# Side-chain changes in a nanobody directed at a DUF6497 family protein

The site on this DUF6497 family protein from Roseobacteraceae posed a mixed chemical problem. A helical patch placed acidic side chains among nonpolar ones, while a neighboring strand and the C-terminal tail presented aromatic rings. A binder had to cover hydrophobic surface without leaving buried polar groups unpaired.

Target sequence: MSSALANPLPVDLPSGQDVSLQEVLLDEGTGELWVRFRFLAPQIARDAALISYEQAAPDMDYLCQTLALAYLRQHDLDPSRVVISLADRDVAFGQMDASATQFFESYRPDGDSCIWEAF

Starting nanobody (VHH): EVQLVESGGGLVQAGESLRLSCAASGSTDGIIVMGWYRQPPGKQREGVAAINFRGRLAYAESVKGRFAISKANAKNTVYLQMNSLRPEDTAVYYCKVTKGGDAYWGQGTQVTVSS

Computed backbone of the complex, before any changes:
Amino acid sequence: MSSALANPLPVDLPSGQDVSLQEVLLDEGTGELWVRFRFLAPQIARDAALISYEQAAPDMDYLCQTLALAYLRQHDLDPSRVVISLADRDVAFGQMDASATQFFESYRPDGDSCIWEAF
Amino acid sequence: EVQLVESGGGLVQAGESLRLSCAASGSTDGIIVMGWYRQPPGKQREGVAAINFRGRLAYAESVKGRFAISKANAKNTVYLQMNSLRPEDTAVYYCKVTKGGDAYWGQGTQVTVSS
């Protein structure tokens, strides 16, 4: 059983799952600053069938609204996008892993809000 | 496995309105996003509007305030109300649905706005 996390975030996510922050990437590859918050979330694994995308979507909203916005303020960052990603295993950014389950959402930070962006 | 049928395109004059419809059928359980993209003549396909399974809306900046996306109750049908149309809105409009990790596209409907 490998769903336990070494350093789970001390938050009550809407789904009840535990996640840990793997890294925060400052990505300027598009010509704009995107800040990517990458989380390890073992319970979204396809073989565990515990947390579906529908259940995890509110978690990603919550993480953007709370953790990500606070991080931006603390570090005086003004990105055009925040990306929240969950992965069931450690996947290096930019690598393909067909066995990994990954969920993500993009947001535009707007003051104290994360505005969901489909494009 | 998901079939999409767009309708409502046509030829109109600048300033007029059109309403596009997209009906999803087949294996529609688990749809998480429905939306509209467009491809103007000689340009890349671009996002226009989307609605997710929680009712959250997204719009391209160029259409905010003029276009409105909505979803019919329990029908897996999405609409795009296009008001104050401009010649630059001329494009083939495509319905897109996301289910799981897969995207499904309609065949497209032509919208032409004359000055």

All structures and binding changes were computed, not measured. Numbering runs sequentially along each chain and follows no antibody scheme.

In the starting model, binder Ile32 and Phe53 lay against the helical patch, where binder Arg54 and Arg56 formed salt bridges with target Asp61. Binder Val33, Ala50, Asn52, Arg56 and Ala58 surrounded target Trp116. Each mutant was made from, and compared with, the working design, meaning the best design up to that point.

## The rim and the helical patch

Changing aspartate 29 to serine and leucine 57 to threonine yielded a looser predicted binder. Binder Asp29 had made no persistent contact, and Leu57 had only grazed target Trp116. The mutant could not be placed reliably on the target, and those sparse contacts did not explain the loss.

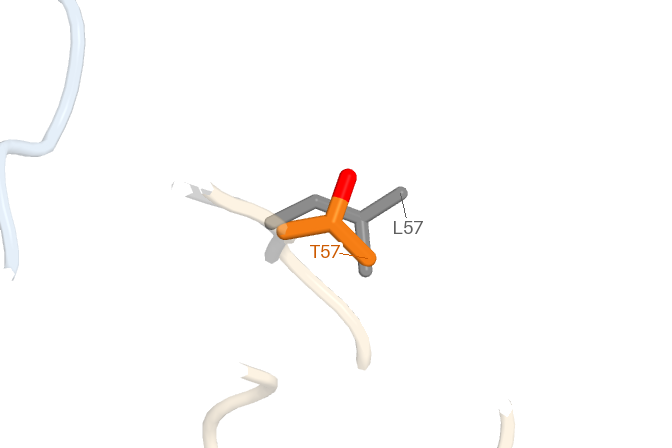
Leucine 57 to threonine, with the old side chain gray and the new one orange; target residues, blue in the close-ups, are too distant to appear here. Only one of the repeated predictions is pictured each time, with dashes for its possible hydrogen bonds; the description keeps to bonds found in a majority of the models.

With glycine 30 changed to aspartate and leucine 57 to methionine, predicted binding was maintained. The original residues had merely brushed target Glu54 and Trp116, respectively, which may explain the tolerance. The mutant's geometry was uncertain, and neither change was kept.

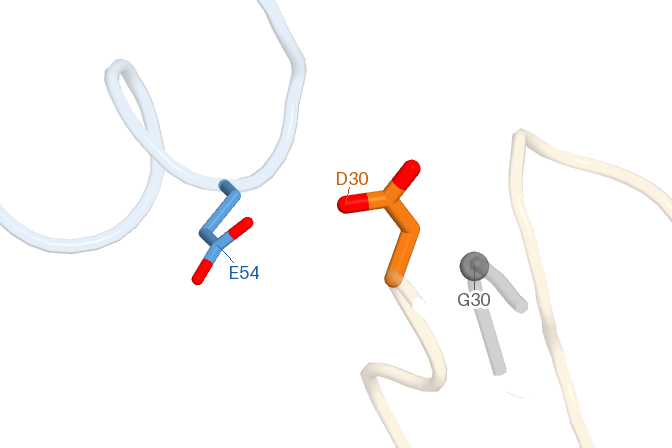
Glycine 30 to aspartate, beside target Glu54.

For glycine 30 to threonine with phenylalanine 53 to tyrosine, the computed verdict was reduced binding. Binder Phe53 had rested on target Tyr53, Glu54 and Ala57. An added hydroxyl may have lacked a partner there, or threonine may have restricted CDR1, but no dependable structure distinguished these possibilities.

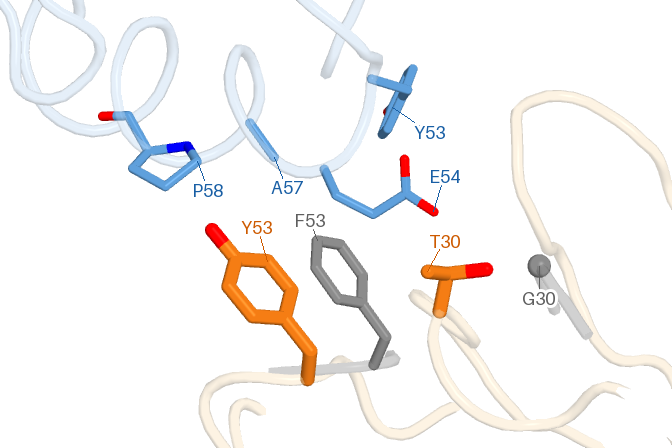
Phenylalanine 53 to tyrosine and glycine 30 to threonine, with target Tyr53, Glu54, Ala57 and Pro58.

Alanine 50 to isoleucine with phenylalanine 53 to methionine merited a look, because it impaired predicted binding. Binder Ala50 had touched target Trp116 and Phe119. Isoleucine added bulk beside those rings, while methionine replaced a flat ring on the helical patch with a flexible chain. Either could have been costly, and the new contacts remained unresolved.

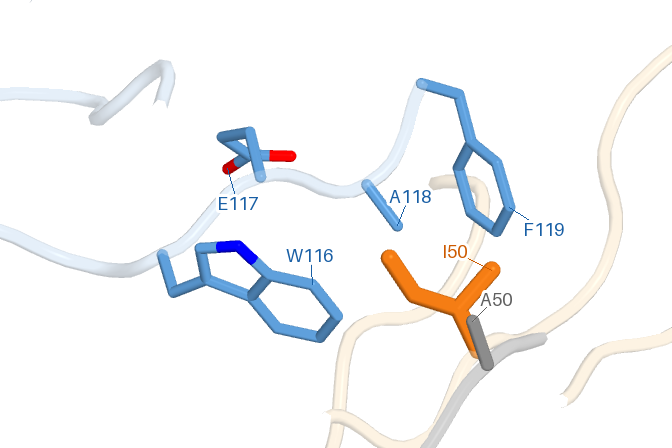
Alanine 50 to isoleucine, overlaid on the working design's pose, with target Trp116 through Phe119.

Changing isoleucine 32 to arginine and arginine 54 to asparagine gave a binder expected to hold more loosely. Binder Ile32 had contacted target Tyr53, and Arg54 had lain over target Pro58 while pairing with Asp61. Short, neutral asparagine cannot form that salt bridge, a plausible cost, although no reliable complex emerged to confirm it.

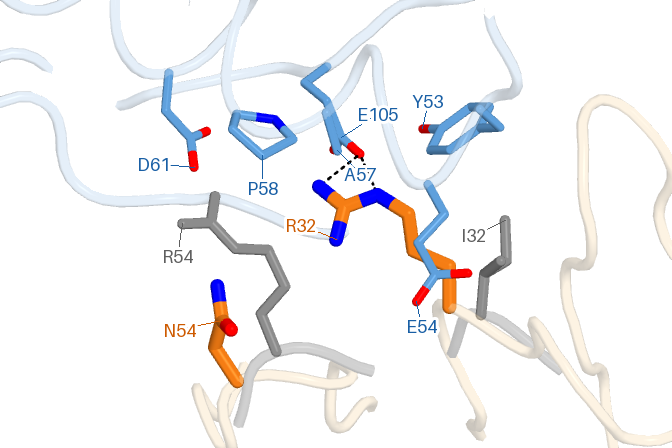
Isoleucine 32 to arginine and arginine 54 to asparagine, with target Tyr53, Pro58, Asp61 and their neighbors.

## Between the helical patch and the aromatic tail

With alanine 50 changed to leucine, arginine 54 to tryptophan and alanine 58 to valine, modelled binding was reduced. This mutant gave up a charge facing target Asp61 and enlarged both alanines that had touched target Trp116. Its placement was uncertain, so lost charge could not be separated from altered packing.

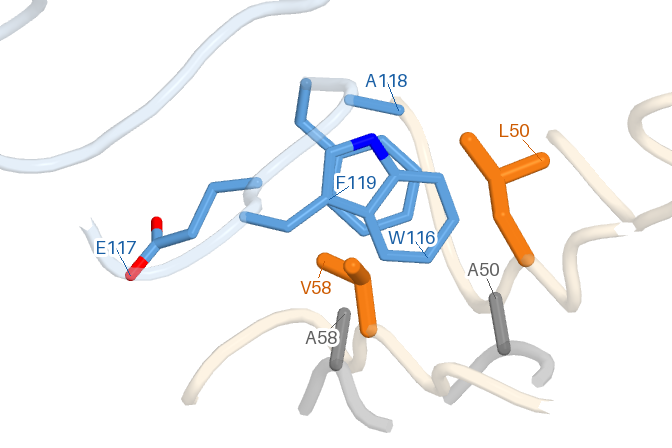
Alanine 58 to valine and alanine 50 to leucine, with target Trp116 through Phe119.

On alanine 58 to glycine with tyrosine 59 to glycine, the verdict was weaker predicted binding. Binder Ala58 had met target Trp116 and Ala118, whereas Tyr59 had scarcely reached Phe119. No clear arrangement was obtained, but consecutive glycines may have removed packing surface and made CDR2 too flexible.

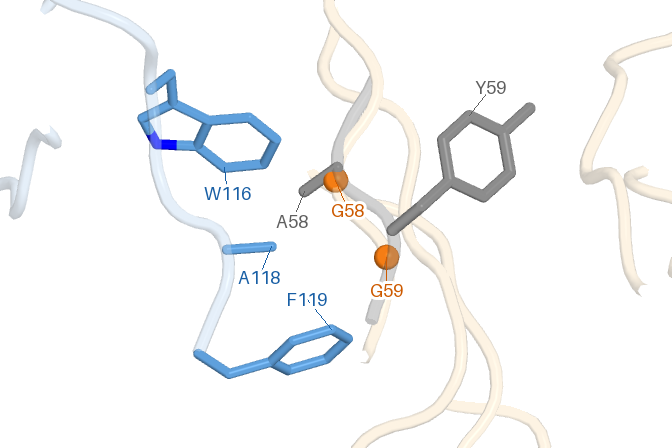
Alanine 58 and tyrosine 59, each changed to glycine, with target Trp116, Ala118 and Phe119.

Valine 33 to phenylalanine with tyrosine 59 to leucine was of interest because it lowered computed binding. Binder Val33 already touched target Trp116, so a phenyl ring may have crowded the indole. Without a trustworthy model of the complex, a contribution from position 59 remained possible.

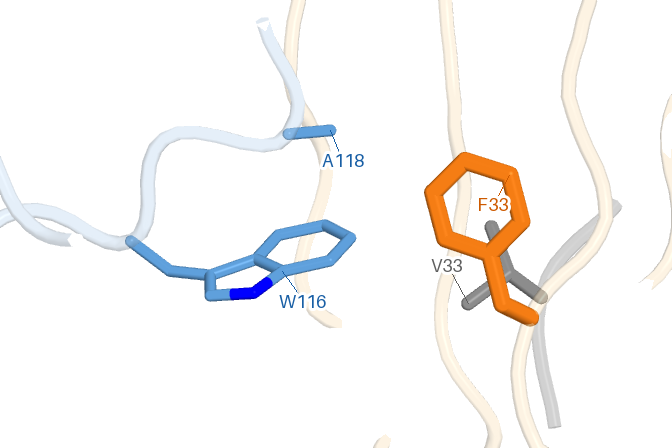
Valine 33 to phenylalanine, with target Trp116 and Ala118.

Changing valine 33 to tyrosine, phenylalanine 53 to tyrosine and leucine 57 to glutamate produced a looser predicted binder. The changes put a large ring and a carboxylate at positions bordering target Trp116, and a hydroxyl on the ring facing the helical patch. Crowding or poorly solvated polar groups were plausible causes, though the new contacts were undetermined.

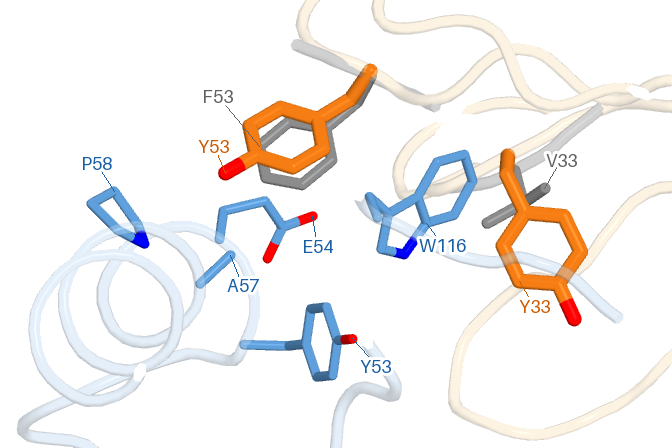
Phenylalanine 53 and valine 33, each changed to tyrosine and overlaid on the working design's pose, with target Tyr53, Glu54, Ala57, Pro58 and Trp116.

With valine 33 changed to isoleucine and arginine 54 to serine, binding was expected to fall. Isoleucine was a modest enlargement beside target Trp116, whereas serine lacked both the reach and the charge to pair with target Asp61. Loss of that salt bridge was a reasonable inference, although the mutant had no settled orientation.

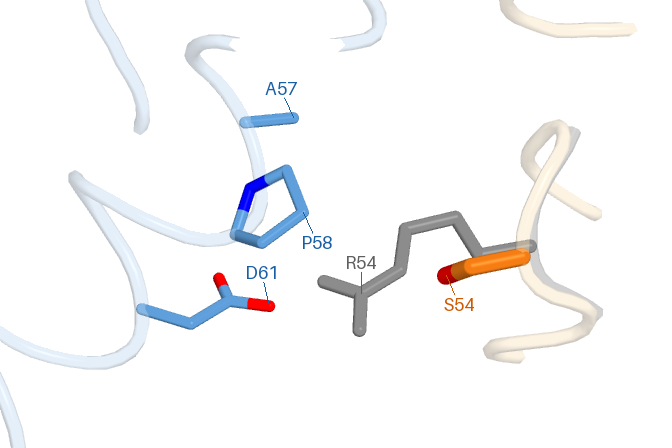
Arginine 54 to serine, with target Ala57, Pro58 and Asp61.

The computed verdict on phenylalanine 53 to tyrosine with tyrosine 59 to isoleucine was reduced binding. The original residues had faced the helical patch and, marginally, target Phe119; their replacements could not be located with confidence. Every mutant carrying tyrosine at binder position 53 had lost ground, suggesting an unwelcome hydroxyl, but that change was never tested alone.

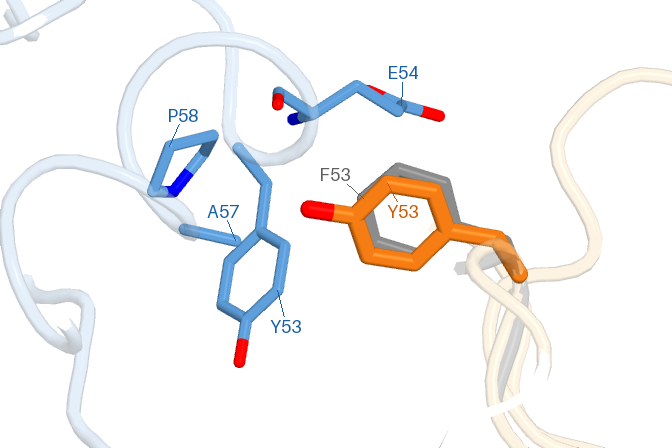
Phenylalanine 53 to tyrosine, overlaid on the working design's pose, with target Tyr53, Glu54, Ala57 and Pro58.

## CDR2 along the target's C terminus

Phenylalanine 53 to tryptophan with alanine 58 to tryptophan deserved attention because it impaired modelled binding. Bulky indoles now had to fit against both the helical patch and target Trp116 and Ala118. A shape mismatch at either place was possible, but no reliable structure showed one.

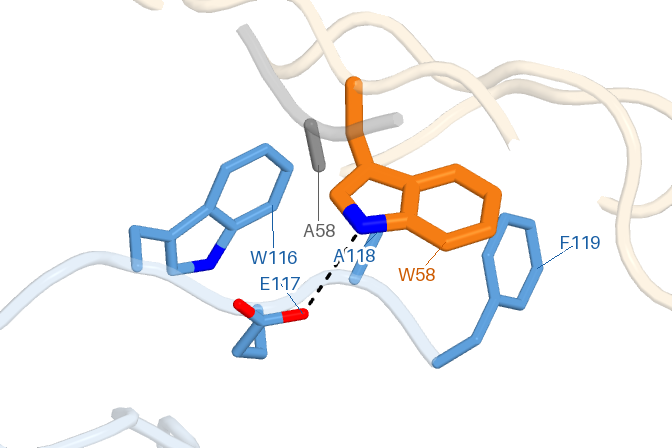
Alanine 58 to tryptophan, with target Trp116 through Phe119.

Changing alanine 50 to valine and alanine 58 to phenylalanine yielded a binder predicted to be about equivalent to the working design. Binder Val50 added contact with target Ala118, Phe58 spread from target Trp116 to Phe119, and binder Ala60 reached Phe119. However, binder Val33 and Tyr37 lost their contacts with Trp116 and Phe119, respectively. Larger residues could therefore fit here, but apparently just redistributed the packing. The starting sequence remained the working design.

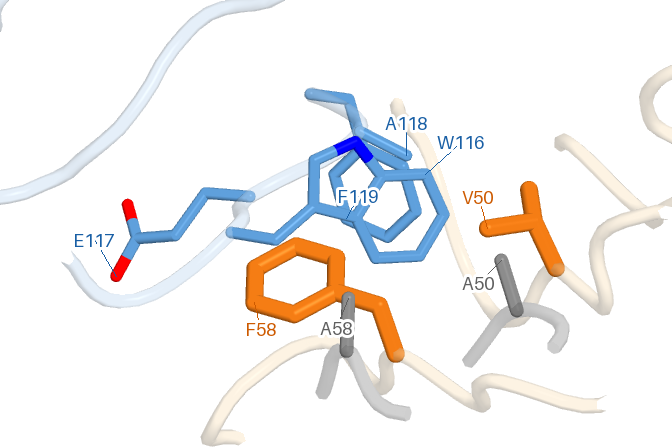
Alanine 58 to phenylalanine and alanine 50 to valine, with target Trp116 through Phe119.

With arginine 56 changed to proline and alanine 58 to serine, predicted binding was enhanced. Binder Ser58 kept alanine's packing and added hydrogen bonds to target Glu117 and the backbone of Ala118. Binder Pro56 still touched target Trp116 but surrendered the salt bridge to Asp61. Elsewhere, binder Ala50 lost contact with target Phe119, and Phe53 with target Glu54 and Ala57. The small hydroxyl's new bonds may have outweighed these losses, though proline could also have stiffened the loop. Both changes were carried forward.

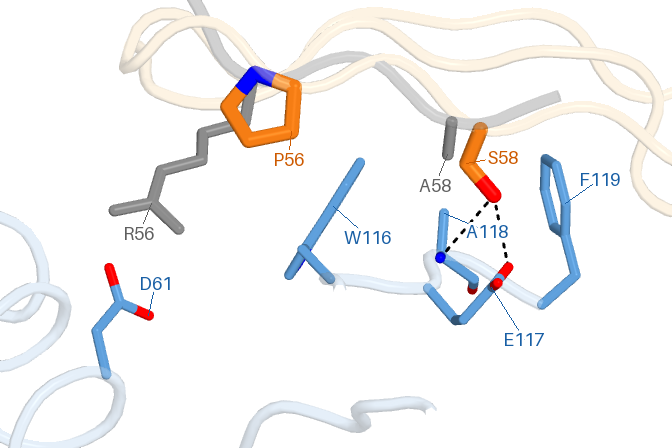
Alanine 58 to serine and arginine 56 to proline, with target Asp61 and Trp116 through Phe119.

## The acidic residues of the helical patch

For isoleucine 32 to leucine, proline 56 to glutamine and leucine 57 to threonine together, the verdict was greatly improved predicted binding. Binder Gln56 hydrogen-bonded to target Asp61 while still lying against Trp116, a dual role suited to an amide on a flexible stem. Binder Leu32 touched target Tyr53 and Glu54 as isoleucine had, and Thr57 stayed peripheral.

Binder Phe53 also regained target Glu54 and Ala57, and Arg54 added a salt bridge to target Glu105, although Ser58 lost its hydrogen bond to target Glu117. Better pairing with the acidic surface plausibly contributed, but no change was isolated; Thr57 had also appeared in the first, weaker-scoring mutant. All three entered the working design.

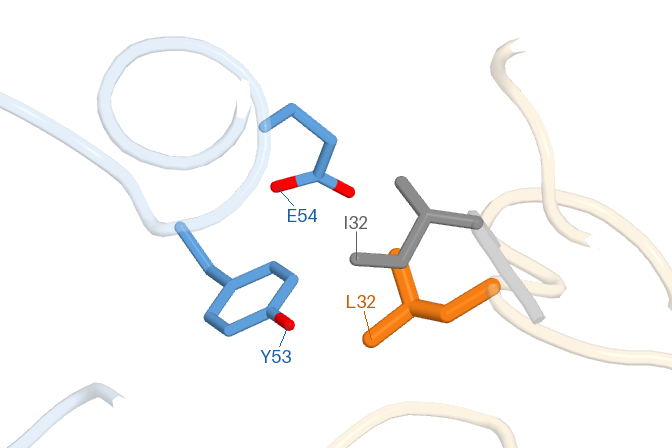
Isoleucine 32 to leucine, with target Tyr53 and Glu54.

Leucine 32 to tyrosine, arginine 54 to histidine and glutamine 56 to tyrosine merited a look, because together they severely impaired predicted binding. Histidine, short and mostly neutral, was unlikely to replace arginine's salt bridges to target Asp61 and Glu105. The amide that had bonded to Asp61 was also gone, and a ring replaced the leucine beside target Tyr53. The mutant could not be positioned reliably and was set aside.

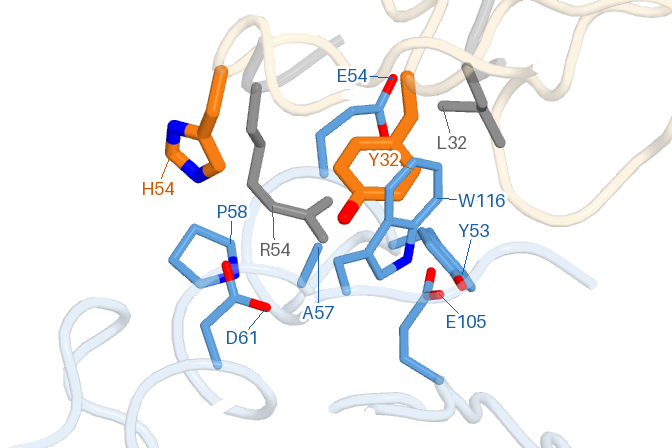
Arginine 54 to histidine and leucine 32 to tyrosine, with target Tyr53, Glu54, Asp61, Glu105 and their neighbors.

## The surroundings of target Trp116

Changing isoleucine 51 to histidine and glycine 101 to lysine yielded a tighter predicted binder. Binder position 51 only skimmed target Trp116 before and after, and position 101, in CDR3, made no lasting contact in either form. Direct contacts thus did not explain the gain. Both changes were retained.

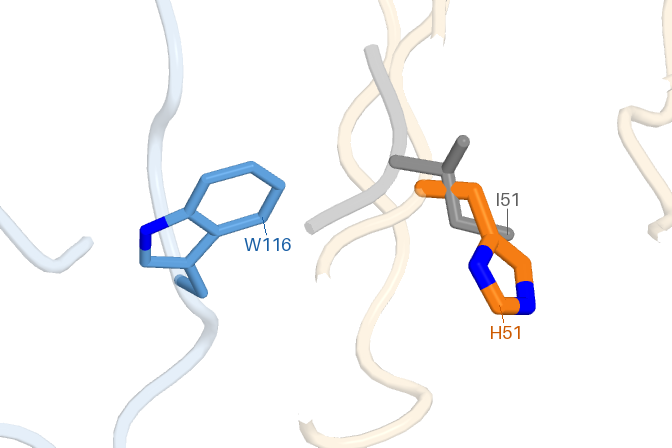
Isoleucine 51 to histidine, near target Trp116.

With asparagine 52 changed to valine and serine 58 to threonine, computed binding was sharply reduced. Binder Asn52 had lain against target Trp116, and Ser58 had hydrogen-bonded to the backbone of Trp116 and Ala118. Both replacements branch close to the main chain and may have disturbed this fit, even though threonine kept a hydroxyl. Their actual contacts were uncertain, and neither was kept.

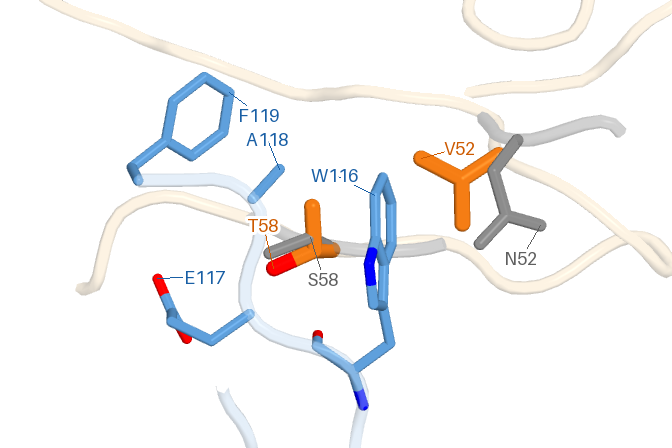
Serine 58 to threonine and asparagine 52 to valine, overlaid on the working design's pose, with target Trp116 through Phe119.

The verdict on valine 33 to leucine with asparagine 52 to isoleucine was much weaker predicted binding. Both original residues had packed against target Trp116, and no dependable complex was obtained. This second large loss with a branched hydrophobe at position 52 suggested that asparagine's shape or polarity mattered, although another change accompanied it each time.

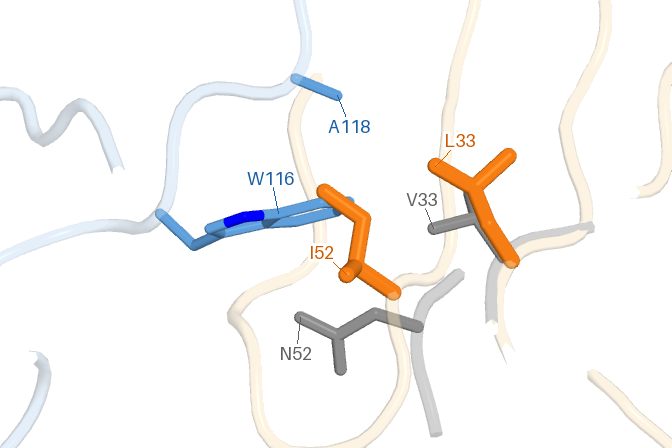
Asparagine 52 to isoleucine and valine 33 to leucine, overlaid on the working design's pose, with target Trp116 and Ala118.

## The interface as a whole

The best design carried Leu32, His51, Gln56, Thr57, Ser58 and Lys101. It was predicted to bind far better than the starting nanobody, and its interface was modelled with confidence.

Final sequence: EVQLVESGGGLVQAGESLRLSCAASGSTDGILVMGWYRQPPGKQREGVAAHNFRGQTSYAESVKGRFAISKANAKNTVYLQMNSLRPEDTAVYYCKVTKGKDAYWGQGTQVTVSS

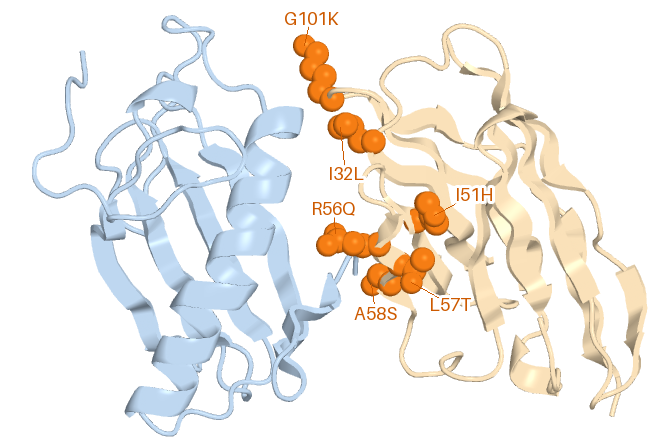
The final complex, with the target pale blue, the binder pale orange and side chains that differ from the start as orange spheres.

On the acidic surface, the predictions favored long polar side chains: binder Arg54 to pair with target Asp61 and Glu105, and Gln56 to bond with Asp61 while covering Trp116. Nearby, they favored the aliphatic binder Leu32 against target Tyr53 and Glu54, and the plain ring of binder Phe53 against target Glu54 and Ala57.

Around target Trp116, they favored compact binder residues, namely Val33, Ala50, Asn52 and Ser58, with serine hydrogen-bonding to the target backbone. Binder Tyr37 and Ala50 covered target Phe119. Binder Lys64 remained near the like-charged target Arg108, a possible repulsion that went untested.

The predictions disfavored mutants that replaced binder Arg54 or Phe53, enlarged Val33, or put a branched hydrophobe in place of Asn52, and extra hydrophobic bulk at positions 50 and 58 was at best neutral. Because every mutant combined changes, each of these preferences remained an inference.